# Reshaping a minibinder on a PfkB carbohydrate kinase

The surface this binder covers is a sheet of largely hydrophobic strands, flanked by helices and charged loops. It belongs to a PfkB domain-containing carbohydrate kinase from Bacillales, and the sequence may represent just one domain. The 64-residue binder lays its second helix across the sheet and pairs a strand with the sheet's edge.

Target: MSEDYIKQAKAILISGTALAKSPSREAVFVALDYARKHQVTIIFDVDYRPYTWQSEEETSIYYNLAAEKSDLIIGTREEFDMMEKLTVDGPSNDESTANKWFSHHAKIVIIKHGGEGSIAYTKDGLSHRGGHF

Starting binder: MKRLSSEQIDKLLRKKLGEDFDIDDMTPDQKIALVEVLREVMEEEGRKIIAFKIDGSKITPIEA

Predicted complex (target, then binder):
Amino acid sequence: MSEDYIKQAKAILISGTALAKSPSREAVFVALDYARKHQVTIIFDVDYRPYTWQSEEETSIYYNLAAEKSDLIIGTREEFDMMEKLTVDGPSNDESTANKWFSHHAKIVIIKHGGEGSIAYTKDGLSHRGGHF
Amino acid sequence: MKRLSSEQIDKLLRKKLGEDFDIDDMTPDQKIALVEVLREVMEEEGRKIIAFKIDGSKITPIEA
């Protein structure tokens, strides 16, 4: 893909499934760099599929690198727990997860809790509980 | 594996989100619905899609 193609976008959405192997992994990070450069909104859907990865450590590294660049991050509580287990001792909570990513580029963090619905946190301090879709 | 056209993607999005949408105006529930539709697109198209370009209500896949 070209820089001009990304530059024209209002947003790009990436899935964690594209990060599991080369060469799609490298292409995603190139797209993220173009989006950051041109202030294109980045939406990251974690979408963890364990069988696509060789180790949880590799998975956690790349998901954290993608999340650091993202304006909107969507994942399940379990996916965020997996991303955090190398850097956070003990159980994580939704507020601490959201605040971590607000310290990078995120403006919205959406944490899905399965049958209990989802919670959206915004950088302005608002939270919003959603239903199932 | 069948490649989805921009028209087919638009049809799925309109079914889930309504006729006109803008990512800046979406509620969190609408953003979740958008992600779920795009997961369906990625599953049907296979491994070629690395991202989606979003341009108002127009969404096109980005391939490696």

All structures and outcomes here come from computational prediction, and real binding may differ. Substitutions are always in the binder, and each mutant is compared with the parent, the best design so far.

## D25E + P28A + K31F + M42R

Loop residue D25 has no steady partner. Along the helix, P28 touches target A120 and H128, K31 lies against target L72 and I110, and M42 meets target S15.

Predicted affinity is higher, and this mutant becomes the parent. F31 rests on target I43 and L72, R42 hydrogen-bonds to target T17, and A28 meets target F133. Replacing a charge with a ring plausibly suits the hydrophobic sheet, though no substitution is isolated.

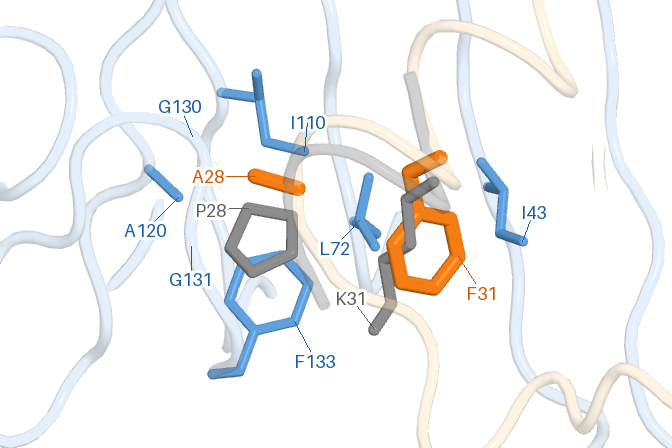
K31F and P28A near target I43, L72 and F133, with old side chains gray, new ones orange and target residues blue. In every panel, a dashed line is a polar contact in that particular model; the discussion ignores those that don't recur across predictions.

## I49V + I50M

I49 grazes target A18, while I50, on the pairing strand, sits against target S24, A27 and V28.

Predicted binding is about the same, so the parent stays. M50 still covers target A27 and V28, suggesting that another flexible hydrophobic side chain can serve here.

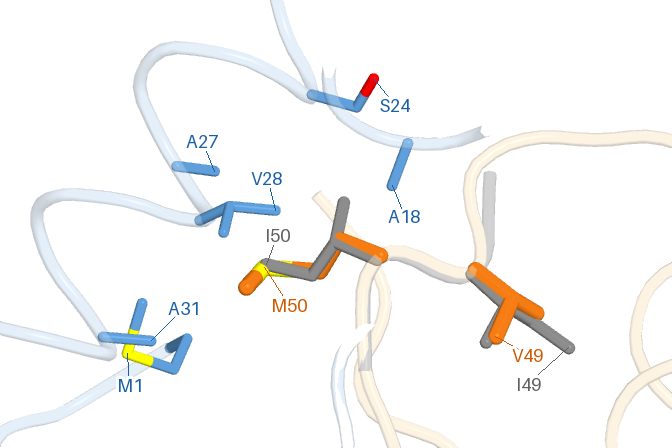
I50M and I49V beside target A18, S24, A27 and V28.

## M26Q + I62F

Loop residue M26 brushes target F133, and I62, on the second strand, touches target M1 and Y5.

The calculation disfavors the pair, which is dropped. Q26 has no steady partner, while F62 keeps its neighbors and adds target I12. The contacts offer no clear explanation.

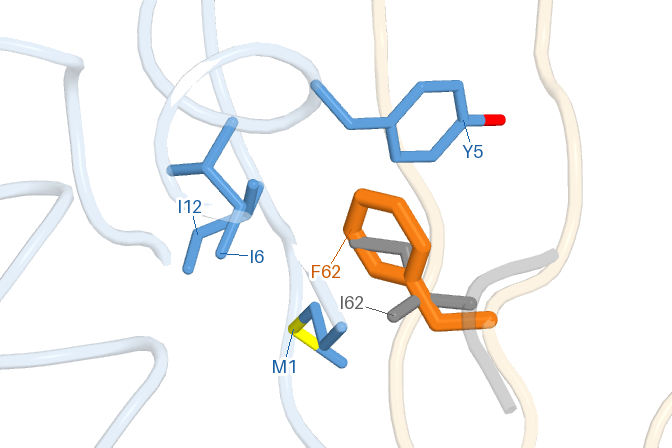
I62F among target M1, Y5, I6 and I12.

## A28V + D55E + I62K + E63L

A28 touches target F133, D55 hydrogen-bonds to the backbone of target K10, I62 meets target M1 and Y5, and E63 grazes that same methionine.

These changes are expected to hurt and are discarded. V28 shifts to target A120 and H128, E55 loses the hydrogen bond, and binder T60 loses its bond to target Y5. K62 also brings charge into a hydrophobic spot, another possible cost.

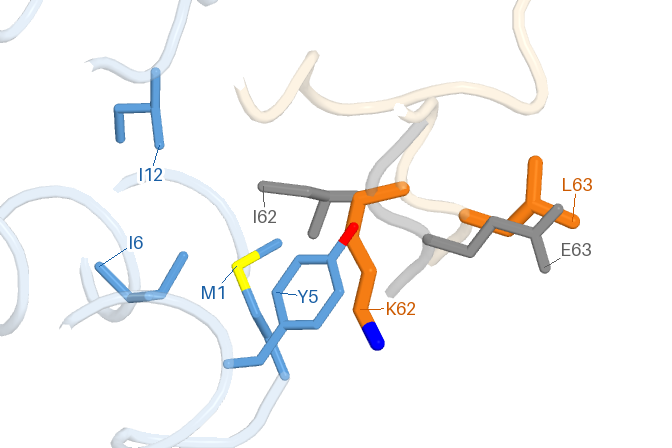
I62K and E63L near target M1, Y5, I6 and I12.

## T27L + F31V + I50N + A51W

T27 brushes target F133 and F31 covers target I43 and L72. On the strand, I50 lies against target S24, A27 and V28, and A51 against target I14.

Predicted binding is weaker, and the parent stands. The model cannot place this mutant reliably, so any reason is tentative: V31 and N50 give up hydrophobic surface, while W51 may crowd the strand.

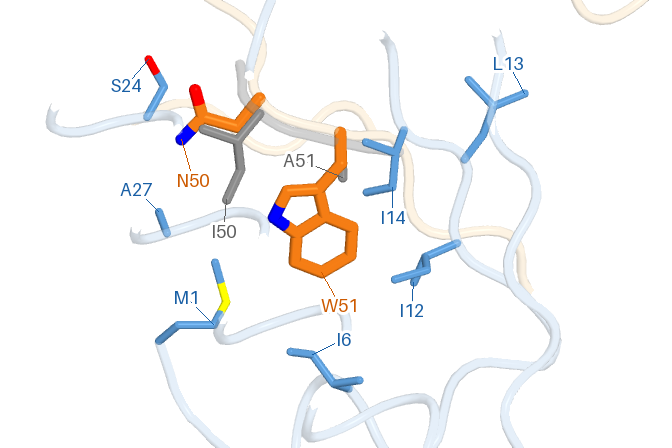
I50N and A51W near target I14, S24 and A27.

## D24E + F31L + I32W + R39Y

D24 forms a salt bridge with target K10, and R39 does so with target D45 and D47. F31 touches target I43 and L72, and I32 touches target I110.

The set is predicted to destabilize the complex severely and is rejected. With the binding geometry uncertain, possible causes include the bulk of W32 and the loss of positive charge beside the aspartates.

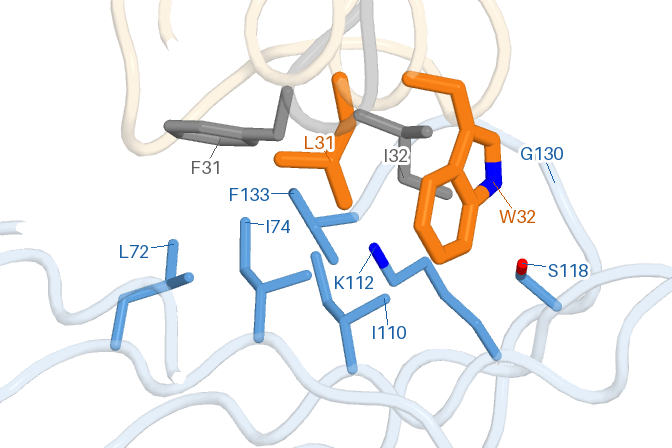
I32W and F31L, overlaid on the parent's pose, near target L72, I74 and I110.

## P61A

P61, on the second strand, makes only glancing contact with target Y5.

Predicted affinity hardly moves, and proline stays. Alanine makes the same light contact, so the ring appears to contribute little.

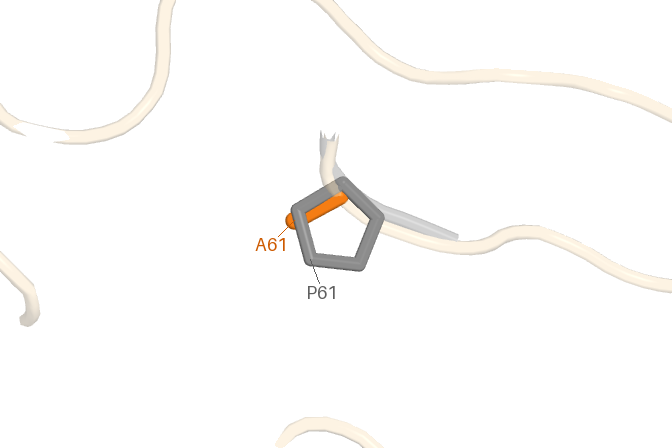
P61A, with no target residue close enough to draw.

## E25D + A28P + R42M + I50P

E25 has no steady partner, A28 touches target F133, and R42 hydrogen-bonds to target T17. I50 rests on target S24, A27 and V28.

The calculation strongly disfavors this mutant, so the parent remains. No dependable pose emerges. Three substitutions restore starting residues, which casts suspicion on P50: proline lacks the backbone NH used in strand pairing. The reversions may cost something too.

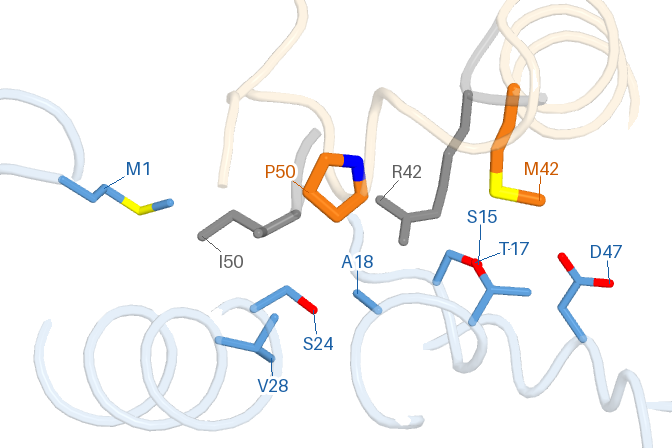
I50P and R42M near target S15, T17, S24 and V28.

## V35S + R47P + A51G + A64Y

Mid-helix V35 lies against target D45 and I74, and loop residue R47 has no steady partner. A51 touches target I14, and terminal A64 grazes target A27.

Predicted binding is stronger, and all four are carried forward. S35 hydrogen-bonds to target D45, while Y64 spreads over target P23, S24 and A27; P47 and G51 make only light contact. A hydroxyl beside the carboxylate and a ring against the helix are both plausible contributors.

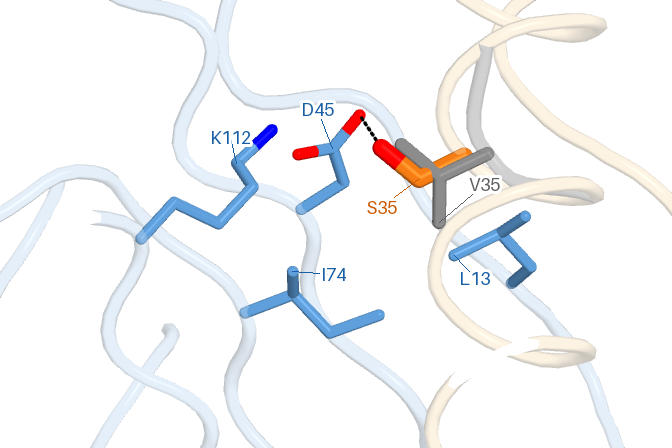
V35S beside target D45, I74 and K112.

## L38K + I54L + D55M + P61E

L38 covers target L13 and S15, and I54 pairs with the backbone of target K10 and A11. D55 now only skims target Q8 and K10, while P61 makes a backbone hydrogen bond to target Y5.

Predicted affinity is lower, and the set is abandoned. L54 and E61 preserve the backbone bonds and M55 meets target Q8, but K38 loses target S15. Its charge beside the hydrophobic target L13 may be the problem.

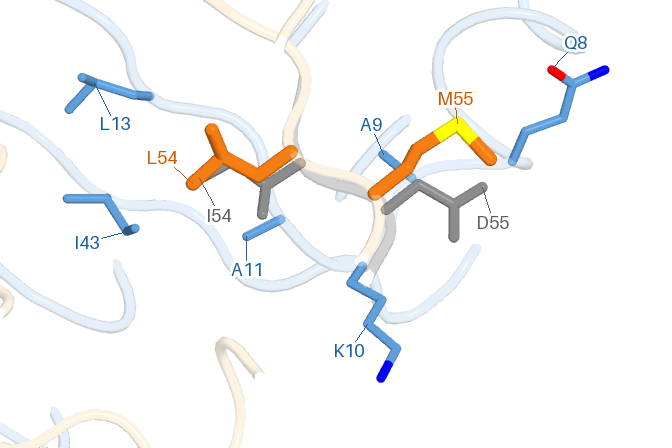
I54L and D55M along target Q8, A9, K10 and A11.

## R39Y + I50V + G51W + G56E

R39 forms salt bridges with target D45, D47 and E79. I50 pairs with the backbone of target S15 and touches target A18, A27 and V28. G51 skims target L13 and I14, and G56 skims target K10.

The substitutions are expected to hurt badly, and none is kept. The binder's placement becomes uncertain. Both Y39 and W51 have appeared in earlier losing mutants, making lost charge pairing and strand crowding reasonable suspects.

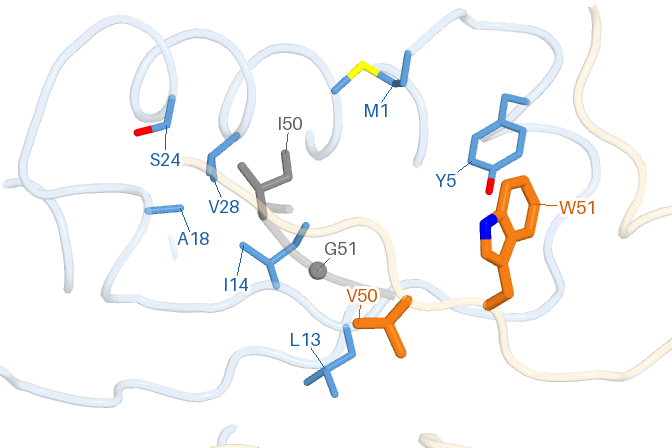
I50V and G51W, overlaid on the parent's pose, near target L13, I14 and V28.

## L34Q + E43D

On the helix, L34 rests on target L13 and E43 lightly touches target R49.

Predicted binding weakens, leaving the parent in place. D43 gains a salt bridge to target R49, but Q34 pulls away from target L13, and binder S35, R39 and R42 lose hydrogen bonds. A polar side chain on the hydrophobic sheet may unsettle the helix.

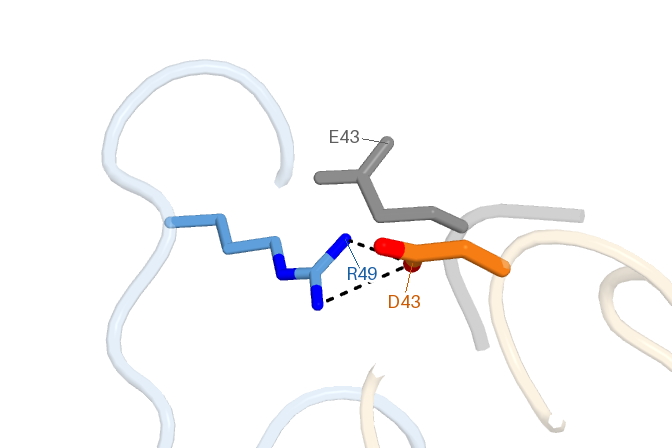
E43D beside target R49.

## A28L

A28, at the start of the helix, touches target F133 and makes a backbone hydrogen bond with target G131.

Leucine is predicted to stabilize the complex and joins the parent. It keeps those contacts and reaches target I110, S118, I119 and R129. As the only substitution, it earns the credit, probably by filling space that alanine leaves empty.

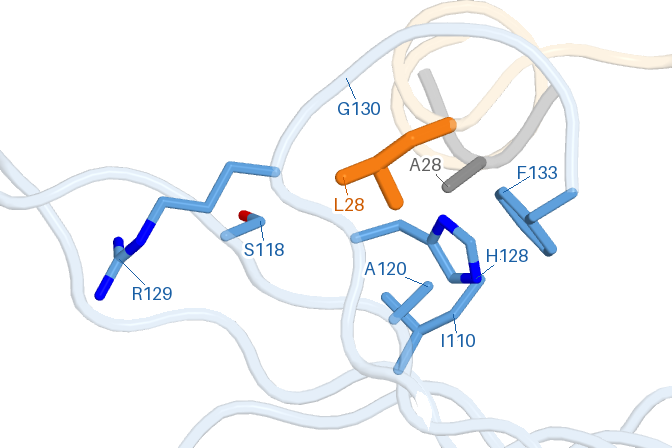
A28L among target I110, S118, R129 and F133.

## E45N + D55V

Helix residue E45 has no steady partner, and D55 skims target Q8 and K10.

The calculation favors the pair, giving a new parent. N45 remains free and V55 makes only light contact, though binder E43 gains a salt bridge to target R49. Valine generally suits strands, but the contacts do not clearly explain the gain.

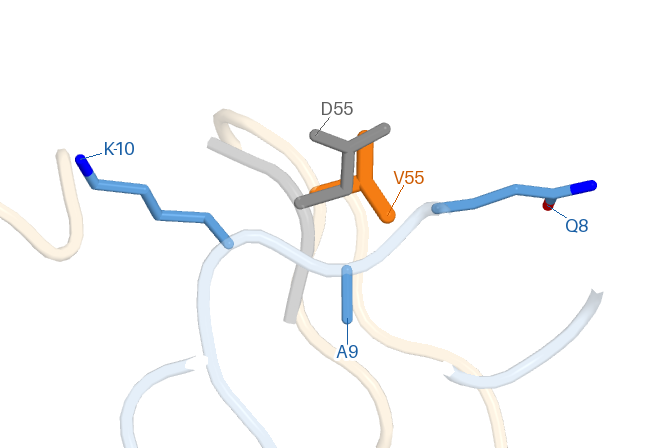
D55V near target Q8, A9 and K10.

## L28H

L28 occupies the pocket lined by target I110, S118, I119, R129, G130 and F133.

Predicted affinity is essentially unchanged, and leucine is retained. H28 touches target I110 and A120, while binder S35 loses its bond to target D45. The pocket seems to accept a polar side chain of similar size.

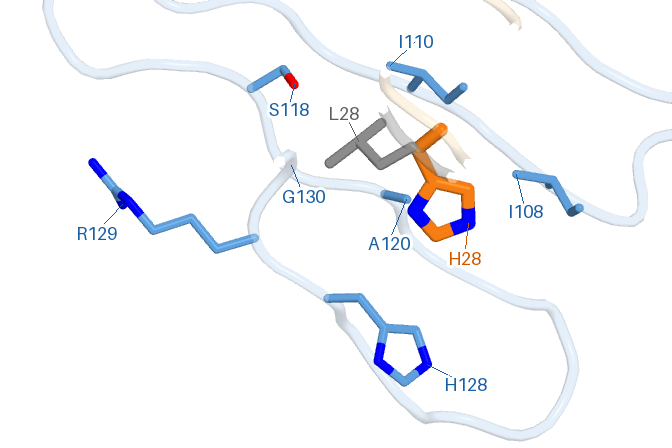
L28H near target I110, S118 and A120.

## E25K + I50E + V55A + I62L

E25 makes a backbone hydrogen bond to target H132, and V55 skims target Q8 to K10. I50 covers target A18, A27 and V28, while I62 nestles against target M1, I6 and I12.

Predicted binding is much weaker, so the mutant is discarded. E50 hydrogen-bonds to target S24 but puts a charge on a hydrophobic patch. L62 loses target I6 and I12, and binder T60 and E63 lose hydrogen bonds. Either disturbance could contribute.

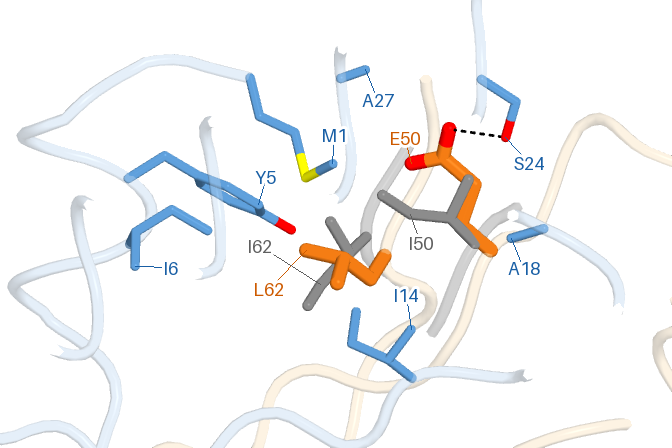
I50E and I62L near target M1, I6, A18 and S24.

## L28F + P47V + I50V + F52I

L28 fills its pocket and P47 brushes target S24. I50 and F52 pair with the backbone of target S15 and L13, respectively.

The calculation heavily disfavors the combination, and the parent holds. Strand pairing survives, but V50 loses target A27, and F28 shifts away from target S118 toward I108 and H128. The ring may be too large, although the smaller strand residues could also be responsible.

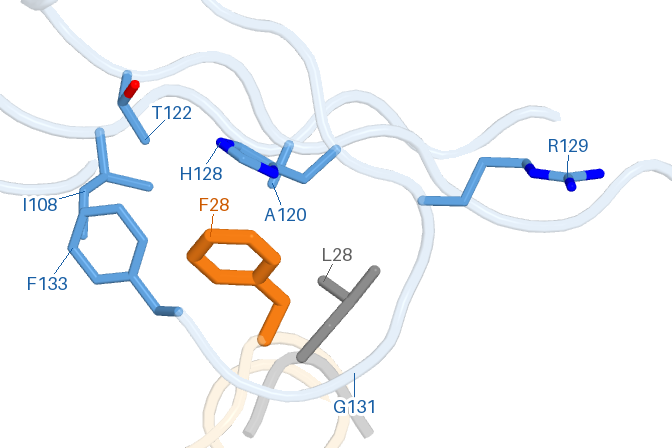
L28F among target I108, A120, H128 and F133.

## D24W + R39K + E43D + K53L

D24 forms a salt bridge with target K10, E43 with target R49, and R39 with target D45, D47 and E79. K53 hydrogen-bonds to target Y5 and Q8.

Predicted affinity falls sharply, and nothing is adopted. D43 keeps its bridge, but K39 bridges only to target D45, and W24 and L53 trade polar bonds for nonpolar contact. Lysine probably cannot span the acidic cluster as arginine does, though the other losses may matter as much.

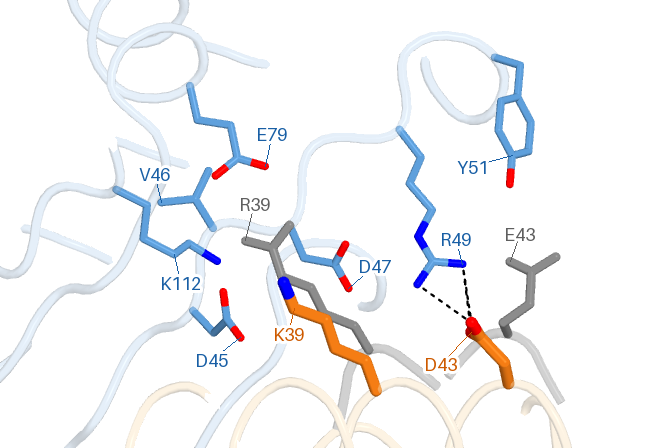
R39K and E43D near target D45, D47, R49 and E79.

## L28E + L38I + R39H + I50L

L28 sits in its pocket, L38 covers target L13 and S15, and R39 engages the acidic cluster. I50 touches target A18, A27 and V28.

The set is expected to hurt and is not kept. E28 hydrogen-bonds to target S118, while I38 and L50 keep broadly similar contacts. H39 bonds to target R49 but forms no salt bridges, a plausible source of the loss.

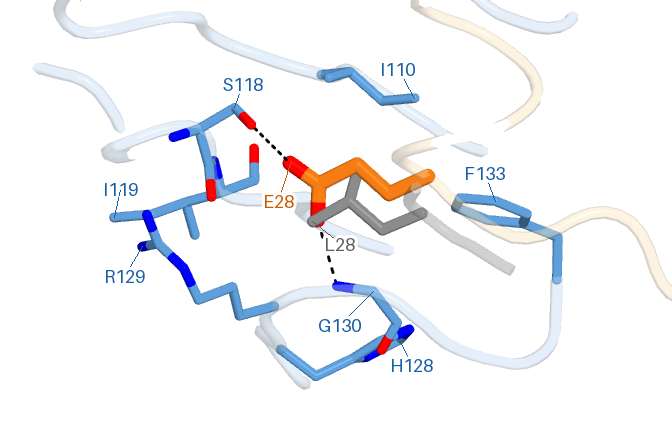
L28E among target I110, S118, I119 and G130.

## The final design

The best design is the parent formed by E45N + D55V. Relative to the start it carries D25E + P28L + K31F + V35S + M42R + E45N + R47P + A51G + D55V + A64Y. Its predicted binding is far stronger, and its interface is modelled with confidence.

Final binder: MKRLSSEQIDKLLRKKLGEDFDIDEMTLDQFIALSEVLREVREENGPKIIGFKIVGSKITPIEY

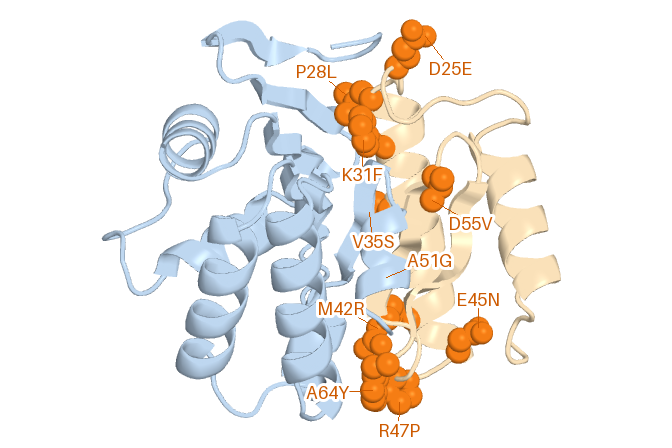
The final complex, with the target pale blue, the binder pale orange and side chains that differ from the start as orange spheres.

## What this target wants

Along the helix, the predictions favor a medium-sized side chain at binder position 28, where leucine beats alanine and histidine does about as well as leucine. The best design covers the sheet with hydrophobic F31, L34 and L38, then turns polar: S35 bonds to target D45 and K112, R39 to target D45, D47 and E79, and R42 to target T17. Every mutant replacing R39 is disfavored, although each includes other substitutions.

Along the strands, the calculation favors intact backbone pairing through binder I50, F52 and I54, with isoleucine or methionine at 50. K53 bonds to target Y5 and Q8, I62 fits against target M1, I6 and I12, and Y64 covers target P23, S24 and A27.

Judging from combined substitutions, the predictions argue against polar or charged side chains at binder positions 34, 38, 50 and 62, proline at 50, and tryptophan at 32 or 51. They also caution against gaining a new contact at the expense of the hydrophobic core or the salt bridges of binder R39.